# Substitutions in a nanobody against a Fido domain-containing protein

The starting design is a 125-residue nanobody that sits across a largely hydrophobic helical patch and an adjoining loop of a Fido domain-containing protein from Enterobacteriaceae.

Target sequence: MNYNFLAPELVIQLHDSILAITKGLPGVKEPELVEAVCSRVLNLAHYEGIDDVYTLAAMYLVAIARGHVFNDANKRTAAAAALFFLADNGIDTPDFMRLSEPTVLAAQGLMTVDDIAAVLRTL

Starting nanobody: AVQLQASGGGFVQPGGSLRLSCAASGFTFSLYNVGWFRQAPGKEREFVSAIIGIRGKTYYADSVKGRFTISRDNSKNTVYLQMNSLRAEDTATYYCAAKFFVGRNFGDESEYVYWGQGTQVTVSS

Here is the predicted structure of the unmutated complex.
């Protein structure tokens, strides 16, 4: 497994960039939540043998969207994290708008990691 | 504070070359795509070229394909536009701008959230 996984600092930087663009509420609720999300993806990839880059990207999206990690912009940060993970691993999927509704559904528990991975493959 | 500093403009004869630079600070450079736009007097600003942040994929307006090359150096937080085979119609103020790395409308200037000061390029005999 040779993927570049997201550092917690990078996820915070993604969120901060989105807030700068959209003028949302600042701040991370608890920095440990960002670290926990990143560690969970690494651990599940390792222990469950997940080697599919789209499934790994979807794991970031679902964990961030459902986890209330930030005071604001959780769904946008979740989508950005998935797309950045794909881009950093050689997959250029620039169609952010098509992720908006799937990310809302994932946050509500209506789309799974596998559902999101399928969407990511079609971008 | 966010800054984009465009430089490298000047006077050049037709057929000549110039290299523009866009130095960035105040944001995480790898999370942003950078585009070049240009505006001649009395005309609308138009898309010239863009480069994707982390993977470096490039896009060009048809009018500059084969003559202009965009590149980026993430270690210097800088984007370059190498302009070869310059023509009189390339005369314009050139602006660099940054947008968040997502999205595919590289020519839509409304998606660009940070803008540099322009640098003048004049192609004349």
């Amino acid at each position: 497994m040779n993927y570049n996984f997201l550092a917690p600092e990078l996820v915070i930087q993604l969120h901060d960039s989105i807030l700068a663009i959209t003028k949302g509420l600042p701040g991370v609720k608890e920095p440990e939540l960002v670290e926990a999300v990143c560690s969970r993806v690494l651990n599940l990839a390792h222990y469950e043998g997940i080697d599919d880059v789209y499934t790994l990207a979807a794991m970031y999206l679902v964990a961030i969207a459902r986890g209330h990690v930030f005071n604001d912009a959780n769904k946008r940060t979740a989508a950005a994290a998935a797309l950045f993970f794909l881009a950093d691993n050689g997959i250029d999927t620039p169609d952010f708008m098509r992720l908006s509704e799937p990310t809302v559904l994932a946050a509500q528990g209506l789309m799974t990691v596998d559902d999101i991975a399928a969407v990511l493959r079609t971008l | 504070a966010v800054q984009l500093q465009a430089s490298g403009g000047g006077f050049v004869q037709p057929g000549g070359s110039l290299r523009l630079s866009c130095a960035a600070s105040g944001f995480t450079f790898s999370l942003y795509n950078v585009g070049w736009f240009r505006q001649a007097p009395g005309k609308e600003r138009e898309f010239v070229s863009a480069i994707i942040g982390i993977r470096g994929k490039t896009y060009y307006a048809d009018s500059v394909k084969g003559r202009f090359t965009i590149s980026r150096d993430n270690s210097k937080n800088t984007v370059y536009l190498q302009m070869n085979s310059l023509r009189a119609e390339d005369t314009a103020t050139y602006y660099c701008a940054a947008k968040f790395f997502v999205g595919r409308n590289f020519g839509d200037e409304s998606e660009y959230v940070y803008w540099g000061q322009g640098t003048q390029v004049t192609v004349s005999s």

CDR1 lies along the target helix bearing Gln13 and Ser17, while CDR2 meets the stretch from Phe84 to Gly90. CDR3 reaches from the target's Leu14 and Ile21 across Ala80 to Pro94 and Phe96. Numbering is sequential along each chain, with no antibody scheme applied. Nothing here is measured: structures and binding effects alike are predictions.

## 1. L31S

The first candidate shortens CDR1's Leu31, which touches target Leu10, Gln13, Leu14 and Phe84. With this substitution, binding would probably be compromised. No reliable pose emerges, but a small polar serine presumably leaves that greasy patch uncovered.

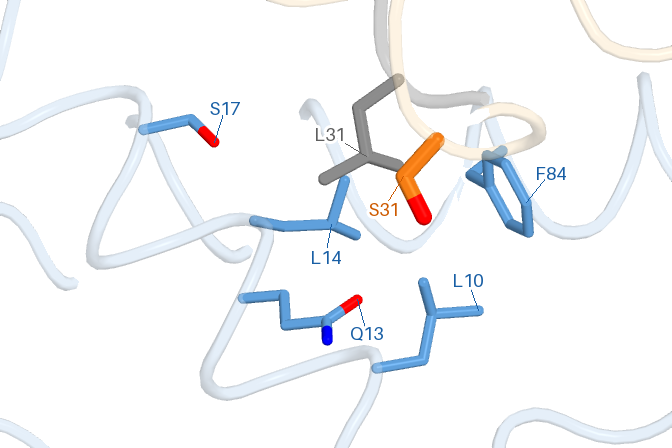
L31S near target Leu14 and Phe84, with the old side chain gray, the new one orange and target residues blue. Throughout, dashed lines are the polar contacts of just the one model drawn; some don't hold up in repeat predictions, and the text doesn't count them.

## 2. Y32F

CDR1's Tyr32, resting on target Ser17, loses its hydroxyl. What follows is a large predicted enhancement, making this the current lead. Phe32 keeps Ser17 and adds target Ile21, while binder Phe100 reaches target Phe96. A purely nonpolar ring likely settles better beside the isoleucine.

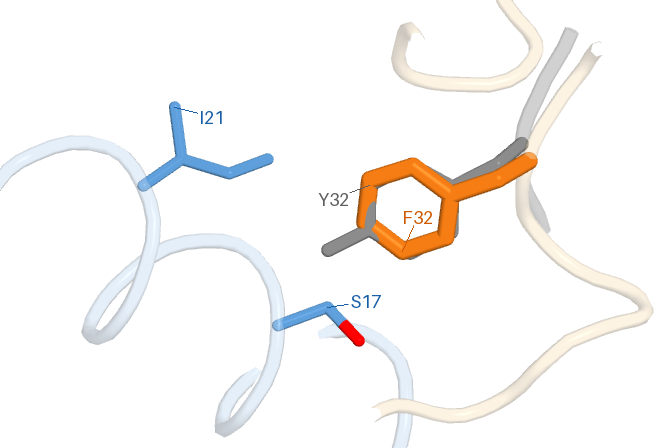
Y32F beside target Ser17 and Ile21.

## 3. G103A

CDR3's Gly103 shares a backbone hydrogen bond with target Pro94. What G103A produces is weaker predicted binding. Ala103 has no lasting contact, and binder Phe100 leaves target Phe96. The methyl may shift the loop while offering nothing in return.

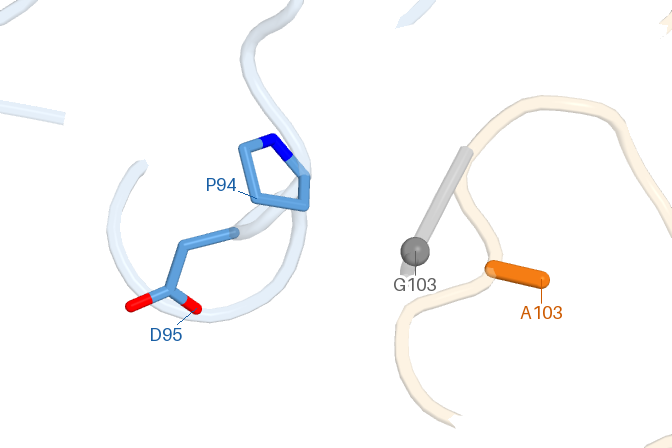
G103A near target Pro94 and Asp95.

## 4. Y114R

CDR3's Tyr114 only grazes target Ala20 and Ile21. Following Y114R, modelled binding is sharply reduced. The candidate cannot be placed with confidence, and such faint contacts do not explain the loss. The ring may help support CDR3 itself.

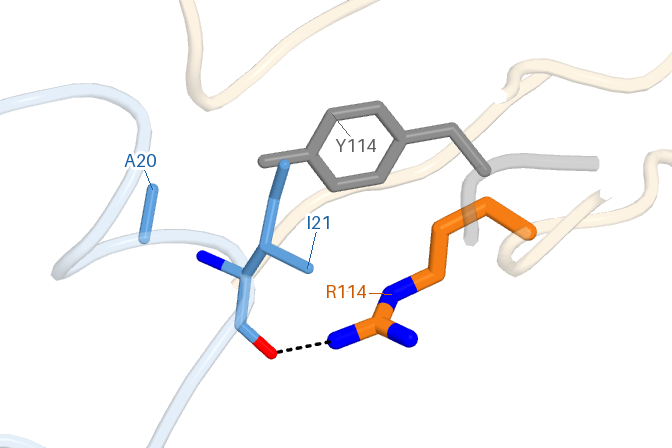
Y114R near target Ala20 and Ile21.

## 5. T28S

CDR1's Thr28 leans on target Gln13. T28S probably impairs binding severely. Ser28 merely brushes target Gln13 and Ser17, and binder Phe100 loses target Leu14. Threonine's methyl may help seat CDR1, though the penalty is large for so modest a contact.

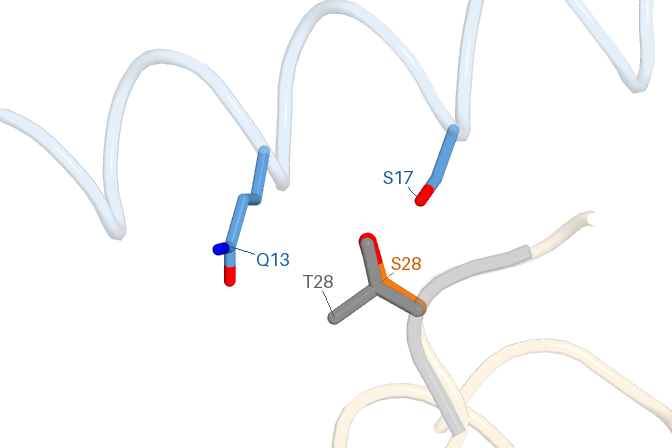
T28S beside target Gln13 and Ser17.

## 6. F101Y

CDR3's Phe101 nestles among target Leu14, Ala80, Leu83 and Phe84. If it became tyrosine, binding would be expected to suffer badly. Tyr101 hydrogen-bonds to the backbone of Ala80 and Phe84 but stops packing against Ala80 and Leu83, and binder Phe100 loses target Leu14. Accommodating the hydroxyl apparently costs more than the new bonds repay.

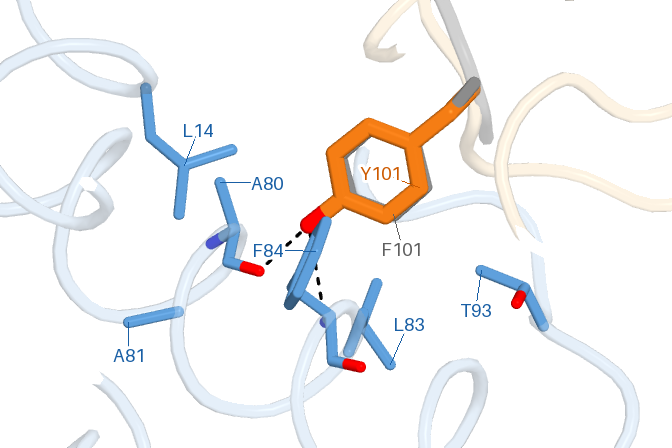
F101Y among target Leu14, Ala80, Leu83 and Phe84.

## 7. G53A

CDR2's Gly53, which has no regular target partner, gains a methyl. The computed result is better binding, and G53A joins Y32F in the current lead. Ala53 also stays off the target, and binder Phe100 loses target Phe96, so contacts do not explain the gain. Alanine may stiffen CDR2 in a useful shape.

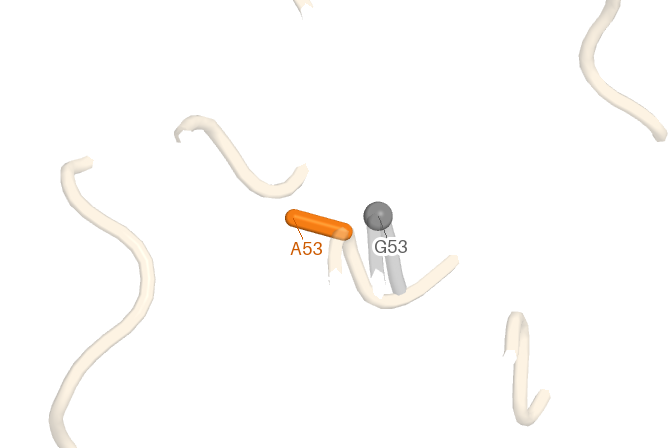
G53A, with no target residue close enough to draw.

## 8. L31Y/F32I

Binder Leu31 covers target Gln13, Leu14 and Phe84, and binder Phe32 covers Ser17 and Ile21. L31Y/F32I produces much weaker predicted binding. The pose is uncertain. Tyrosine may crowd its site, or isoleucine may lack the ring's reach, but the effects cannot be separated.

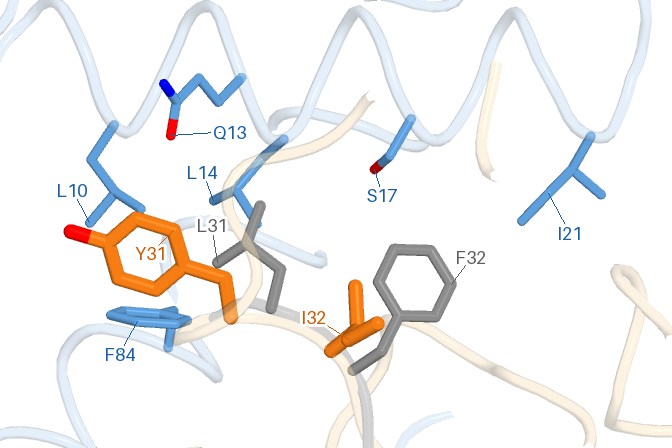
L31Y/F32I near target Leu14, Ser17, Ile21 and Phe84.

## 9. L31G/F101M

Binder Leu31 and Phe101 both press on target Leu14 and Phe84. After L31G/F101M, computed binding falls steeply. No dependable pose remains. Removing one side chain and making the other flexible plausibly undoes their shared hydrophobic cluster.

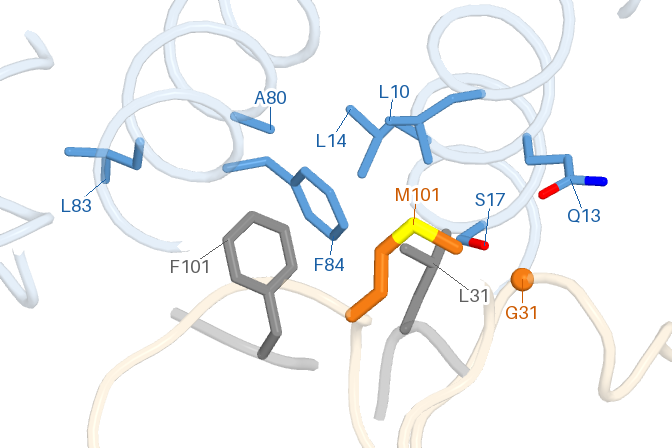
L31G/F101M near target Leu14, Leu83 and Phe84.

## 10. R104H

In the current lead, CDR3's Arg104 forms a salt bridge with target Asp92. R104H probably makes little difference to binding and is not kept. His104 lies against target Pro94, while binder Arg55 takes over the bridge, which may compensate.

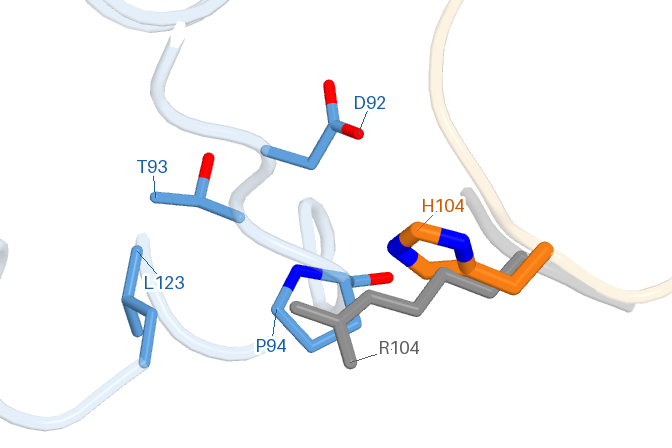
R104H near target Asp92, Thr93 and Pro94.

## 11. R104I

This candidate replaces the same arginine, partner to target Asp92, with isoleucine. Binding would probably be untouched, so the current lead stands. Ile104 likewise meets target Pro94 as binder Arg55 pairs with Asp92, suggesting that position 104 need not supply the charge.

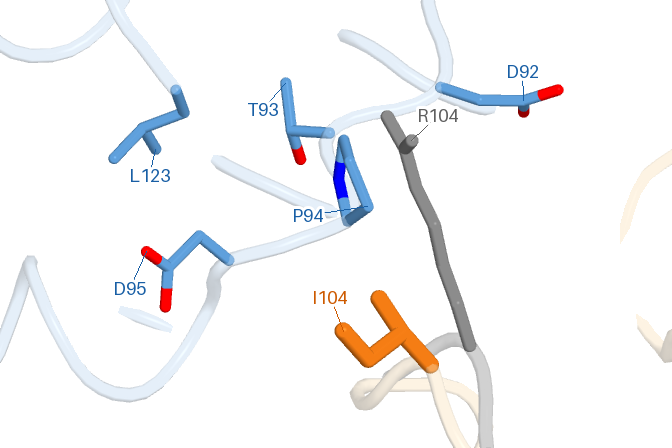
R104I near target Asp92, Pro94 and Asp95.

## 12. F32Y/F101M

Binder Phe32, on target Ser17 and Ile21, reverts to tyrosine, while binder Phe101, among target Leu14, Ala80, Leu83 and Phe84, becomes methionine. Severe predicted impairment follows. No convincing pose is found. Undoing Y32F likely contributes, and methionine's share is unknown.

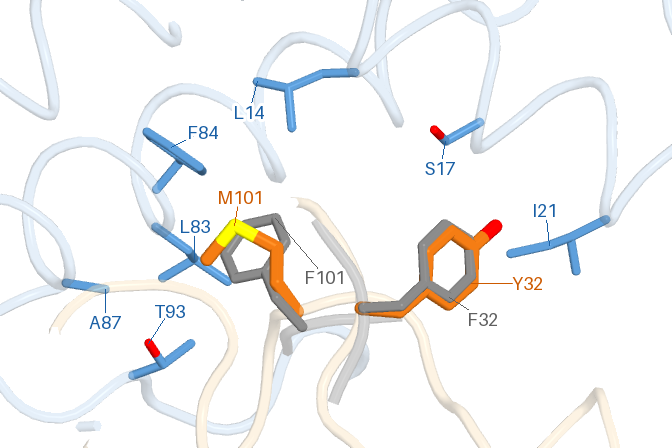
F32Y/F101M near target Leu14, Ser17, Ile21 and Phe84.

## 13. R55S

CDR2's Arg55 touches only target Gly90 in the current lead. R55S yields essentially unaltered predicted binding and is not carried forward. Ser55 makes no persistent contact, so the arginine seems to contribute little in this arrangement.

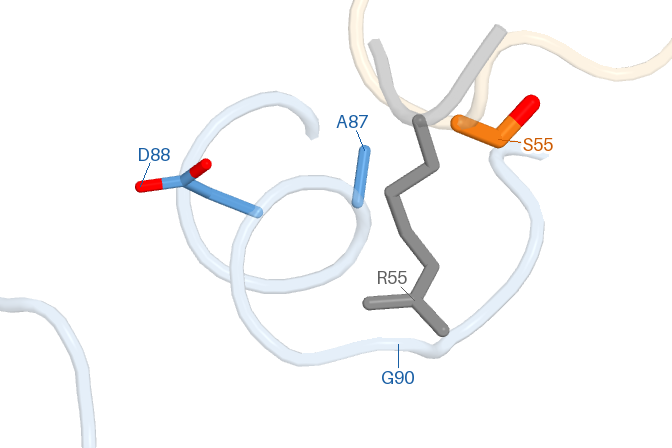
R55S near target Ala87, Asp88 and Gly90.

## 14. I52E/G103R

CDR2's Ile52 has no stable target contact, and CDR3's Gly103 now just skims target Pro94. Following I52E/G103R, modelled binding is enhanced, and both enter the current lead.

Arg103 forms a salt bridge with target Asp95 and lies against Phe96, while Glu52 stays off the target. Binder Arg55 gains target Ala87, Ile91 and a hydrogen bond to the Gly90 backbone, although binder Thr28 loses target Gln13. Unlike alanine, arginine at 103 offers charge and reach, which plausibly suits this acidic loop. Still, neither substitution is tested alone.

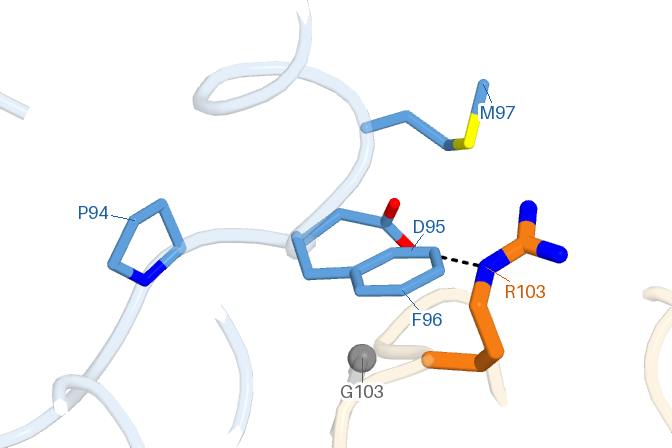
G103R near target Pro94, Asp95 and Phe96.

## 15. R55E

Binder Arg55 now rests on target Ala87, Gly90 and Ile91 and pairs with Asp92. R55E probably impairs binding greatly. The candidate has no trustworthy pose, and repulsion from Asp92 is a likely cause.

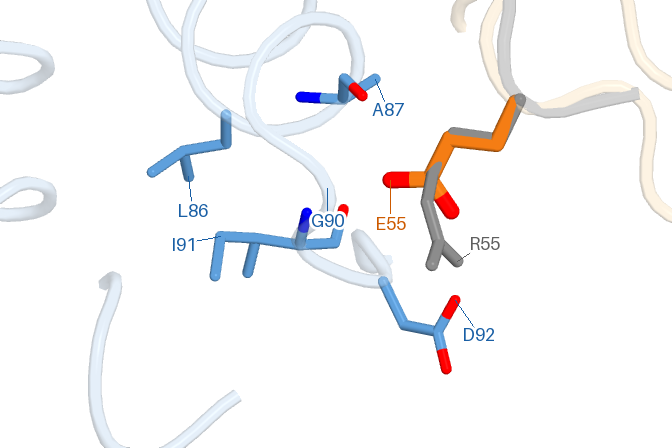
R55E laid onto the earlier design's pose, near target Ala87, Gly90 and Asp92.

## 16. R55L

Leucine now replaces binder Arg55, with its hydrogen bond to target Gly90 and bridge to Asp92. Binding would probably be heavily compromised. Placement is again uncertain, but leucine's side chain can make neither polar interaction. Serine's earlier tolerance suggests that this position matters more once I52E/G103R is present.

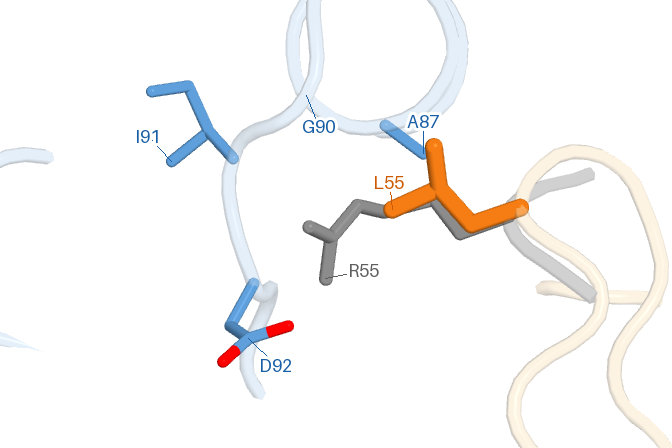
R55L laid onto the earlier design's pose, near target Gly90, Ile91 and Asp92.

## 17. I54V

CDR2's Ile54, against target Phe84, Ala87 and Asp88, is trimmed to valine. No net effect on binding is predicted, and isoleucine stays. Val54 keeps the same partners, though binder Arg104 slips off target Pro94. The extra carbon appears dispensable.

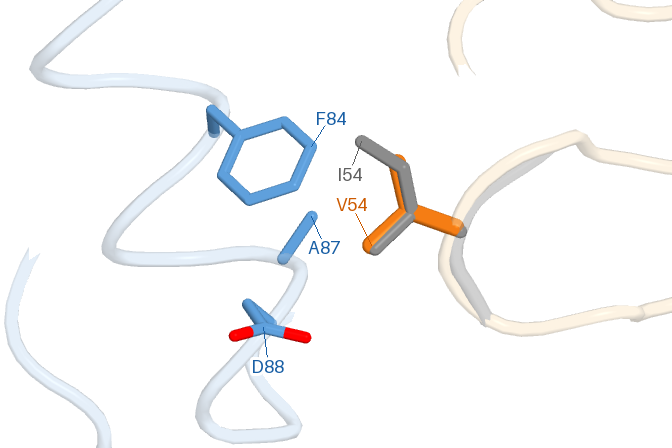
I54V beside target Phe84, Ala87 and Asp88.

## 18. R55K/F100L

Binder Arg55 holds the target loop around Asp92, and binder Phe100 spans target Leu14, Ser17, Ile18, Ile21 and Ala80. R55K/F100L produces about the same predicted binding, so neither is kept.

Lys55 rests on target Asp88 and hydrogen-bonds to its backbone, while Leu100 retains Ile18 and Ile21. Binder Lys57 loses its bridge to target Asp92, and binder Phe101 loses Ala80. Preserving charge at one site and hydrophobicity at the other may suffice, though opposing effects could also cancel.

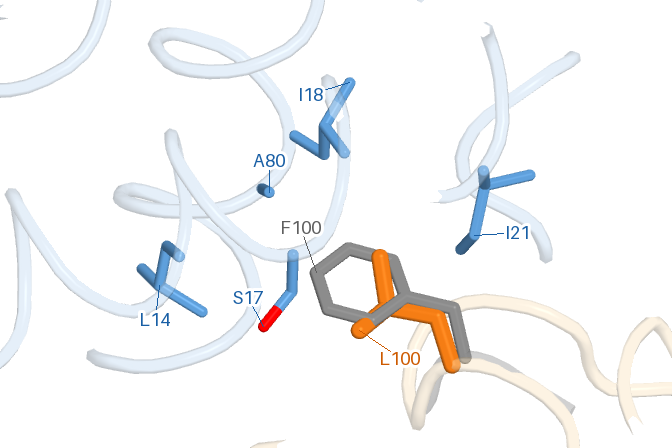
F100L near target Leu14, Ile18 and Ile21.

## What the target wants

The best design overall is candidate 14, carrying Y32F/I52E/G53A/G103R, and it is predicted to bind far better than the start.

Final sequence: AVQLQASGGGFVQPGGSLRLSCAASGFTFSLFNVGWFRQAPGKEREFVSAIEAIRGKTYYADSVKGRFTISRDNSKNTVYLQMNSLRAEDTATYYCAAKFFVRRNFGDESEYVYWGQGTQVTVSS

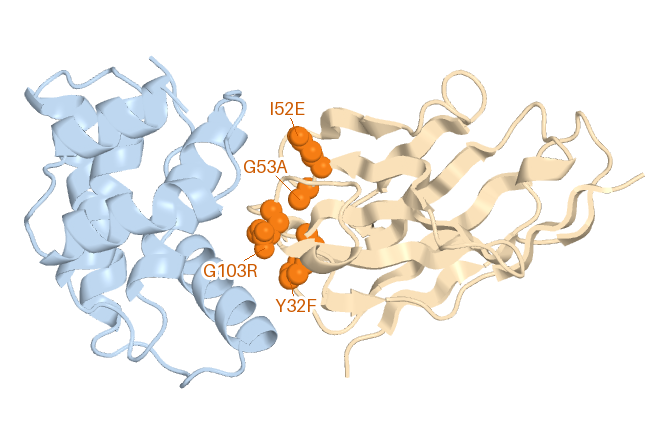
The final complex, with the target pale blue, the binder pale orange and side chains that differ from the start as orange spheres.

The predictions favor a nonpolar center on the binder: Leu31 and Phe101 over target Leu14 and Phe84, with Phe32 and a hydrophobic residue at 100 against target Ile21. Binder Val102 and a branched aliphatic residue at 54 extend that surface.

At the rim, they favor positive side chains at binder positions 55 and 103, facing target Asp92 and Asp95, with Arg103 seen only alongside Glu52. Alanine is preferred to glycine at 53, while 104 tolerates quite different side chains.

They argue against hydroxyls on the binder's rings at 32 and 101, shrinking Leu31, and glutamate or leucine at 55 once that residue engages the target loop. They also favor keeping binder Thr28 and Tyr114, whose contacts understate the predicted cost of the substitutions tried there.